# Side-chain changes in a minibinder for the putative tautomerase YrdN

The target is the bacterial putative tautomerase YrdN: MPFVRISLLRGKSPEYLRAVSDNIHRALVETFNVPHADRFQVIHQHEPAELIFDRNYLAGPRSDDFALFAITAGKPRSTQVRQAFFKRAAELLGQSPGIRPEDIMIVVTTTSPDEWSFGDGRAQMSEPGWEAQAFGSAA

The starting minibinder is: SAEELRKLLPEIESSLNKFANSLMKEIEKEIYKKAEKKGISQENTQIAIWKADYKLGKAELKIIAKLEKAFEKLIKKEE

Computed backbone of the complex, before any changes:
């Protein structure tokens, strides 16, 4: 399960935002092997004073079309898989809605199972599950 | 040659990822099948799938680490 935060400047059309949302998810599906239904996203539309970024840090020049993607991943993946994701995300977002690759910044953070609560105040991935219910406790 | 080994390692890692993804699909099918037979809740079935996927991801990384170490030694011998 990935959680995605998308940060960009206010002023984009609903169609633009849908394309961003759909295509970052498609990149996750294709490269991270994320199920299509595993989709939690927040789109942060910012006034200029609320999104501060360097125009030239290791890539650029960045324009006012800059978009930051913070991906919180529930499963560890290799460097090669992450590289494929970064490349695919840039390809898809470049096709629709047409974001230049120098305007796409992505950070992936990998978490442990006990760092997620999907609701009810529970850490569901830390609970006894299939094995406890299906096979019972040996001890 | 060292060049051939450097080119081959990414191909092996890509094939391993594809195999792991296919294996996870088969594991998911088996989990759903057993859950249906034993009356396991949808919630506990989903938890089992997430746990299996996480464990498989960790196993893949362990295999990659071993492959990279072995290839590093082989590449140095060729240079």
């Amino acid at each position: 399960m990935p959680f995605v935060r998308i940060s960009l400047l206010r002023g984009k059309s609903p169609e633009y935002l849908r394309a961003v949302s759909d295509n970052i998810h498609r990149a996750l599906v294709e490269t991270f092997n994320v199920p299509h239904a595993d989709r939690f996203q927040v789109i942060h539309q910012h006034e200029p004073a609320e999104l501060i970024f360097d125009r030239n840090y290791l890539a650029g020049p960045r324009s006012d079309d800059f978009a930051l993607f913070a991906i919180t991943a529930g499963k560890p993946r290799s460097t090669q898989v992450r590289q494929a994701f970064f490349k695919r995300a840039a390809e898809l977002l470049g096709q629709s809605p047409g974001i230049r690759p120098e305007d796409i910044m992505i950070v992936v953070t990998t978490t442990s199972p006990d760092e997620w609560s999907f609701g009810d105040g529970r850490a569901q991935m830390s609970e006894p599950g299939w094995e406890a219910q299906a096979f019972g406790s040996a001890a | 040659s060292a060049e051939e080994l450097r080119k081959l390692l990414p191909e092996i890692e890509s094939s391993l990822n594809k195999f792991a993804n296919s294996l996870m699909k088969e594991i998911e099918k088996e989990i759903y099948k057993k859950a249906e037979k034993k009356g396991i809740s949808q919630e506990n079935t989903q938890i089992a799938i997430w746990k299996a996927d996480y464990k498989l991801g960790k196993a893949e990384l362990k295999i990659i680490a071993k492959l990279e170490k072995a290839f590093e030694k082989l590449i140095k011998k060729e240079e």

All structures and binding changes described here are computed predictions, not measurements.

## Trial 1: Y54->L/G57->K

The starting design is the first template, meaning the best design so far. Its Y54, in helix 2, packs against target P76 and P113, while G57 grazes target K75 and P76. The variant is predicted to be a far weaker binder than the template. No reliable pose emerges. Losing the ring or crowding a lysine beside target K75 could each be responsible.

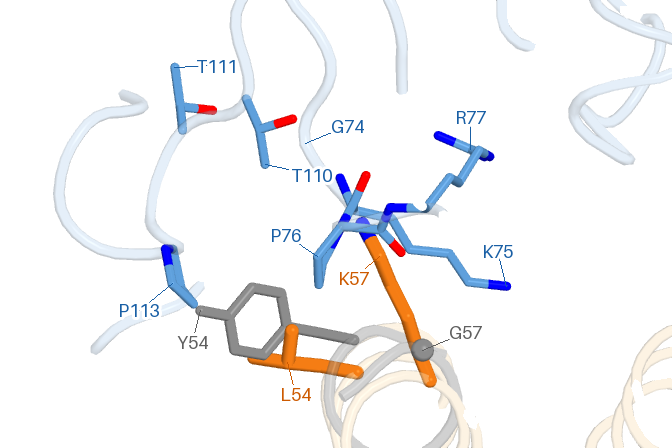
Y54->L/G57->K laid onto the template's pose near target K75, P76 and P113, with old side chains gray, new ones orange and target residues blue. In every panel, a dashed line is a polar contact in that particular model; the text counts only contacts that most of the models share.

## Trial 2: E43->R

Binder E43, in helix 2, forms a salt bridge with target R122 but lies near the like-charged E127. Set against the template, the variant is predicted to bind equally well. The arginine finds no lasting contact. Losing an attraction may be offset by relieving a repulsion.

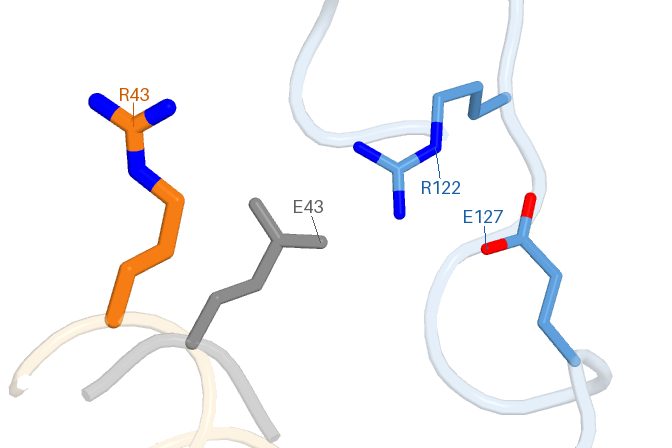
E43->R with target R122 and E127.

## Trial 3: E43->R/Y54->Q

The charge reversal now accompanies replacement of the binder's ring against target P76 and P113. Predicted affinity turns out lower. Q54 hydrogen-bonds to the target's G74 backbone and keeps P113, but no longer packs against P76; R43 only brushes target D120. Since E43->R alone is neutral, the loss probably arises at position 54, where a flat ring suits the prolines.

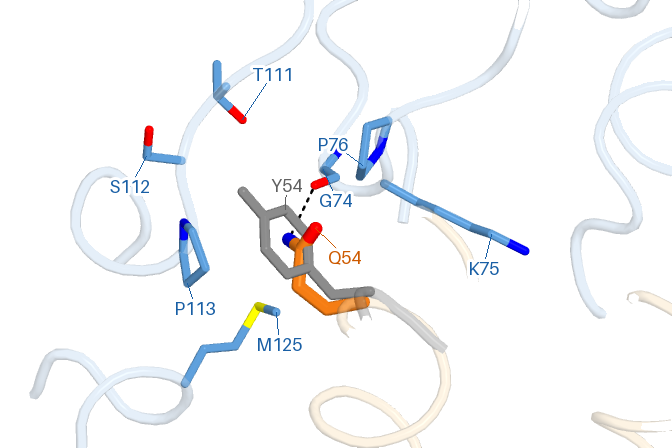
Y54->Q with target G74, P76 and P113.

## Trial 4: E30->D/L61->M

Binder E30, in helix 1, has no steady target contact, while L61, in helix 2, rests on target P76, R77 and S78. In the model, this mutant looks like a wash. D30 stays out of contact and M61 covers the same residues, suggesting that a flexible nonpolar chain can stand in for leucine.

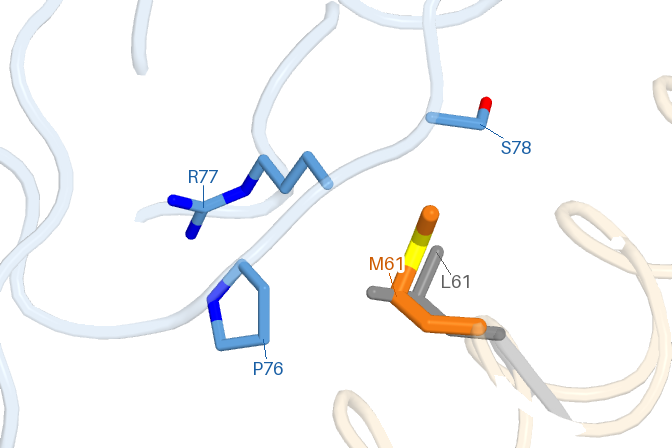
L61->M with target P76, R77 and S78.

## Trial 5: P10->S/K38->R

In helix 1, the backbone of P10 hydrogen-bonds to target Q80, while K38 packs against target A134 and hydrogen-bonds to its backbone. The variant is a stronger predicted binder and becomes the template. S10 keeps the backbone bond and adds a side-chain bond to Q80, whereas R38 only grazes target A134 and F135. The serine hydroxyl is a plausible source of the gain, but neither change is tested alone.

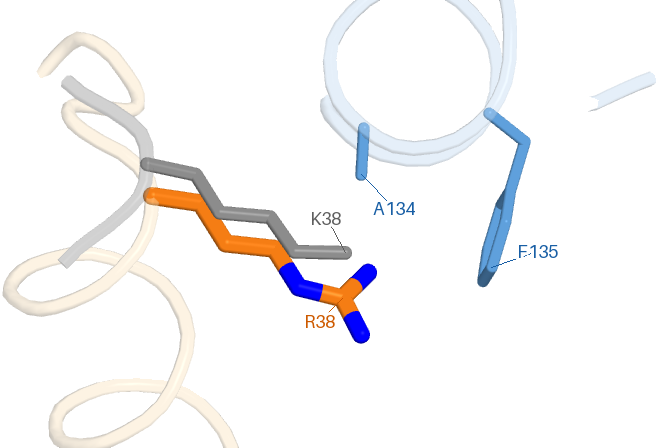
K38->R with target A134 and F135.

## Trial 6: I47->V

Binder I47, in helix 2, packs against target Q124. Compared with the template, the variant is an equivalent binder in the model. Valine leans on target M125 instead, apparently trading one modest contact for another.

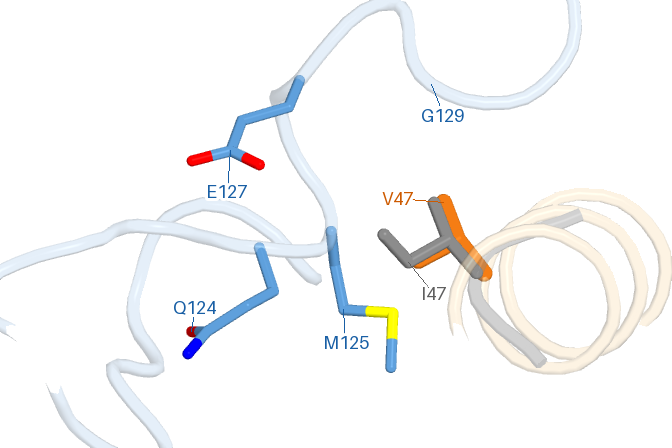
I47->V with target Q124 and M125.

## Trial 7: E13->V/I64->V

E13 in helix 1 lightly touches target Q80, and I64 in helix 2 lightly touches target S78. Computed affinity following these changes is lower. V13 packs against Q80, V64 loses contact, and the backbone hydrogen bond from binder S14 to Q80 disappears. Valine may disturb the seating of Q80, though the shortening at 64 could also matter.

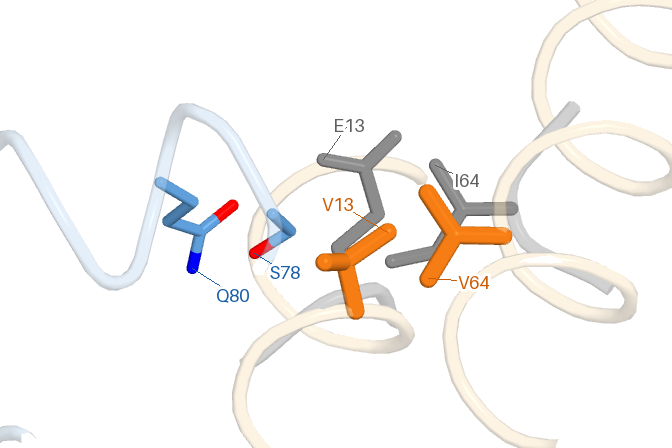
E13->V/I64->V with target S78 and Q80.

## Trial 8: E13->D/I40->M

Binder E13, at the edge of target Q80, changes together with I40, a loop residue lying against target W130, Q133 and A134. The mutant looks like a step backward in predicted binding. M40 retains only W130. D13 hydrogen-bonds to target S78 and packs against Q80, and binder K51 gains a salt bridge to target E131. However, binder S10 and S14 both lose their backbone bonds to Q80, which may outweigh these additions.

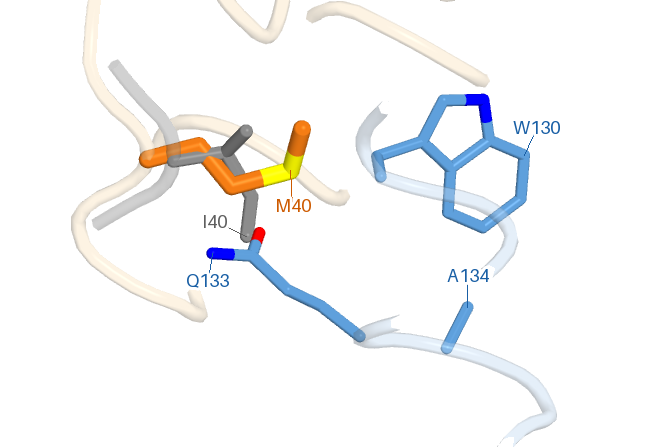
I40->M with target W130, Q133 and A134.

## Trial 9: I40->A/N44->Q

Binder I40 covers target W130, Q133 and A134, while N44, in helix 2, packs against target G129 and hydrogen-bonds to Q133. The variant is no different from the template in predicted binding. A40, Q44 and binder R38 all meet W130, while binder A48 leaves it. Packing around this large ring seems able to rearrange at little net cost.

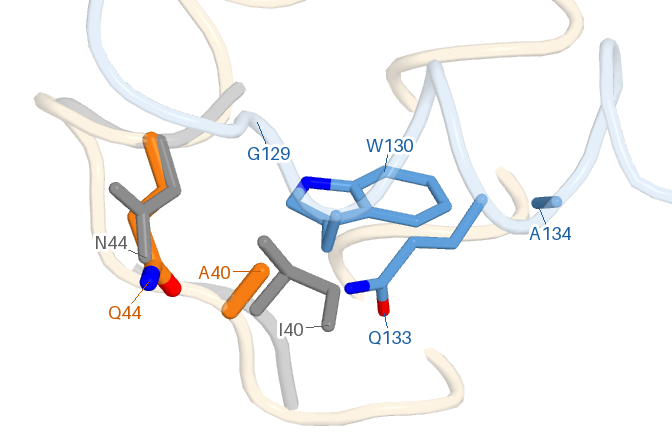
I40->A/N44->Q with target G129, W130, Q133 and A134.

## Trial 10: S14->A

Binder S14, in helix 1, hydrogen-bonds to target Q80 through its backbone. Set against the template, the variant is expected to bind about as well. Alanine preserves the bond, so the hydroxyl appears dispensable here.

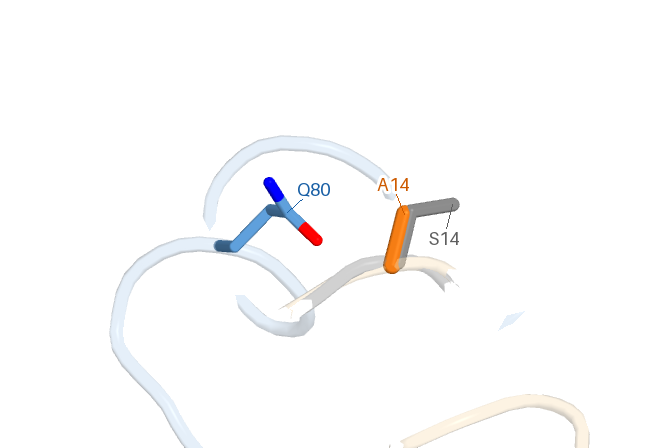
S14->A with target Q80.

## Trial 11: N44->Q/A59->L

Binder N44 meets target G129 and Q133, while A59, also in helix 2, has no steady target contact. Predicted affinity turns out higher, and both changes enter the template. Q44 packs against target W130 and makes a backbone hydrogen bond with it, and binder K51 gains a salt bridge to target E131. L59 makes no lasting contact but might steady the binder's fold. Because N44->Q gives no net gain alongside I40->A, glutamine alone cannot be credited.

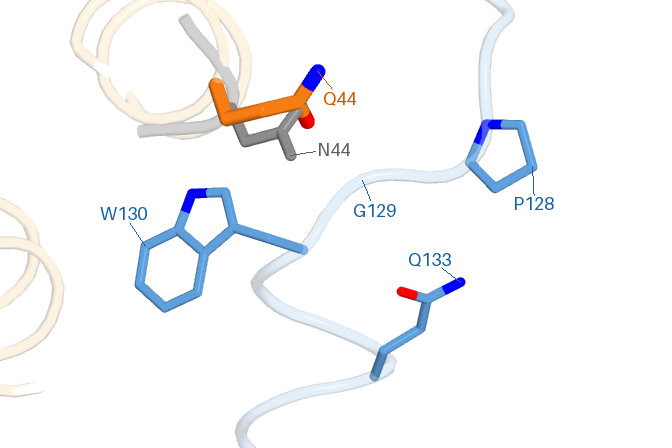
N44->Q with target G129, W130 and Q133.

## Trial 12: E13->A/A48->M

Binder E13 skims target Q80, and A48, in helix 2, sits against target W130 and E131. The model rates this mutant a step backward. M48 reaches W130 and target A134. A13 packs against Q80, but binder S10 and S14 lose their hydrogen bonds to it. Every replacement of E13 coincides with lost bonds to Q80, suggesting a supporting role for the glutamate, although each comes with a second change.

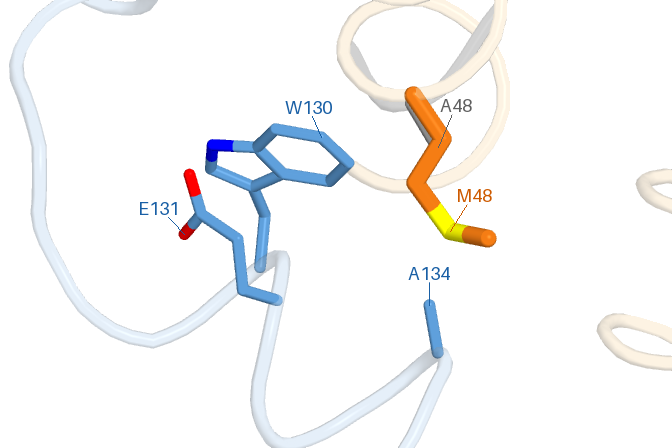
A48->M with target W130, E131 and A134.

## Trial 13: E43->A/G57->D

Binder E43 pairs with target R122, and G57 lies just against target K75 and P76. The variant is predicted to be a much weaker binder, and no dependable pose is found. The salt bridge proved expendable earlier, so suspicion falls on position 57. Variants with either charge there fare badly, hinting at too little room for a side chain.

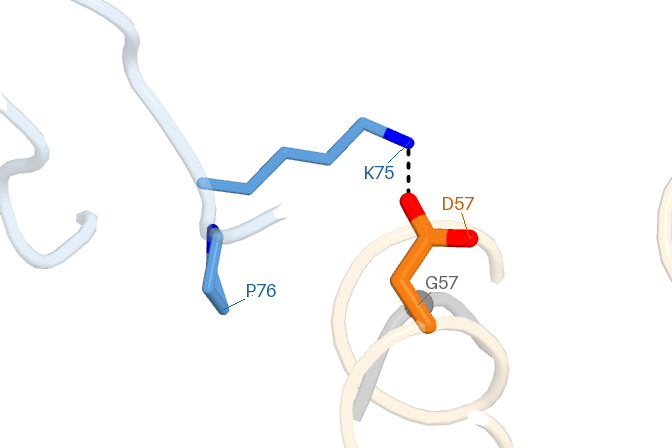
G57->D with target K75 and P76.

## Trial 14: E43->D/L61->Y

These changes affect the binder's salt bridge to target R122 and its packing on target P76, R77 and S78. Relative to the template, the variant is a far weaker binder in the model. D43 loses contact, while Y61 touches the same residues as leucine. Binder Q44 leaves target W130 and binder W50 leaves target G74. The bulky ring may shift helix 2, but the contacts do not fully explain so large a loss.

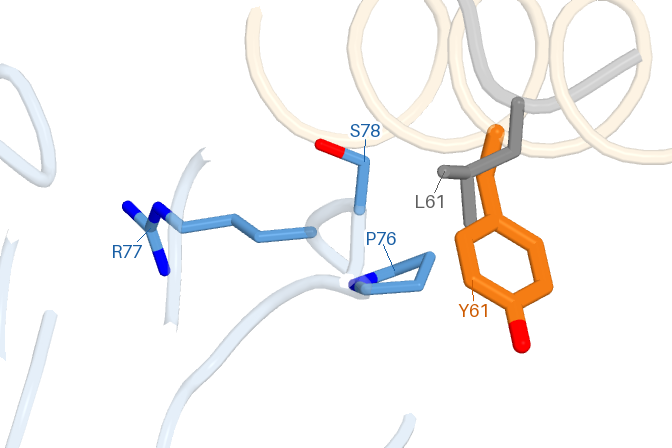
L61->Y with target P76, R77 and S78.

## Trial 15: R38->L

In the current template, R38 packs against target A134 and hydrogen-bonds to its backbone. Computed affinity following the change is essentially unchanged. Leucine settles against target W130, and its nonpolar packing may compensate for the lost polar contacts, which include the salt bridge from binder K51 to target E131.

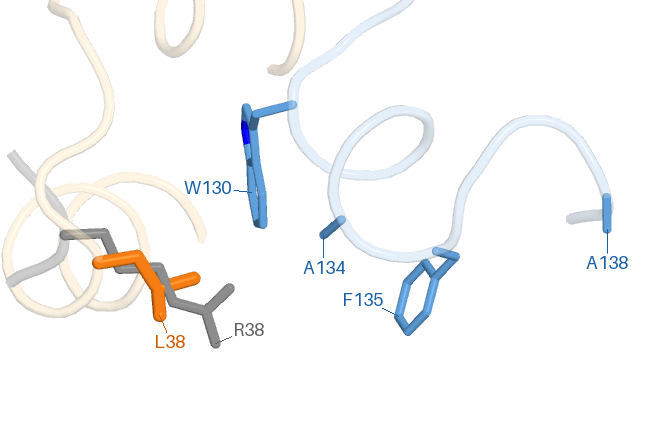
R38->L with target W130, A134 and F135.

## Trial 16: W50->M

Binder W50, in helix 2, spans target G74, W116, F118 and M125. The mutant looks like an improvement in predicted binding and becomes the template. Methionine keeps only F118 and M125. Binder R38 moves onto target W130 as binder A35 and Q44 leave it. The contacts alone do not explain the gain, but a slimmer, flexible chain may fit this nonpolar patch with less strain.

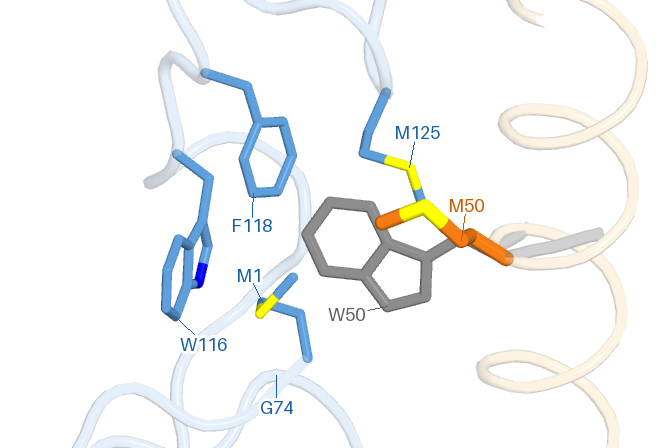
W50->M with target G74, W116, F118 and M125.

## The final design

The best design carries P10->S/K38->R/N44->Q/W50->M/A59->L. It is predicted to bind far better than the starting design, with a confidently modelled interface.

Its sequence is: SAEELRKLLSEIESSLNKFANSLMKEIEKEIYKKAEKRGISQEQTQIAIMKADYKLGKLELKIIAKLEKAFEKLIKKEE

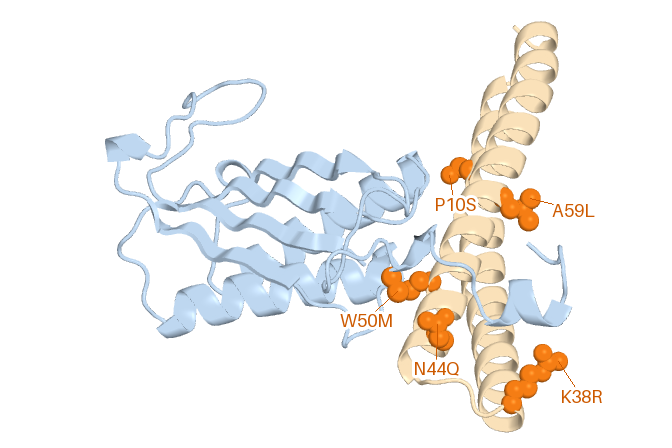
The final complex, with the target pale blue, the binder pale orange and side chains that differ from the start shown as orange spheres.

## What this target wants

Along helix 2, the predictions favor an aromatic ring at binder position 54 against target P76 and P113, glycine at 57, and leucine or methionine at 61 against target P76 to S78. They prefer methionine to tryptophan at 50, facing target F118 and M125. Binder D53 also pairs with target K75, though it is never varied.

On helix 1, they favor preserving hydrogen bonds from binder positions 10 and 14 to target Q80, with serine at 10, glutamate at 13 and serine or alanine at 14. Target W130 is covered by binder K34, R38 and I40, with leucine also accepted at 38. Binder position 47 tolerates valine, and the salt bridge at 43 appears optional.

The predictions argue against charged side chains at 57, tyrosine at 61, and replacing Y54 or E13, although these warnings all rest on paired changes. Added contacts help little, it seems, when they unseat existing ones.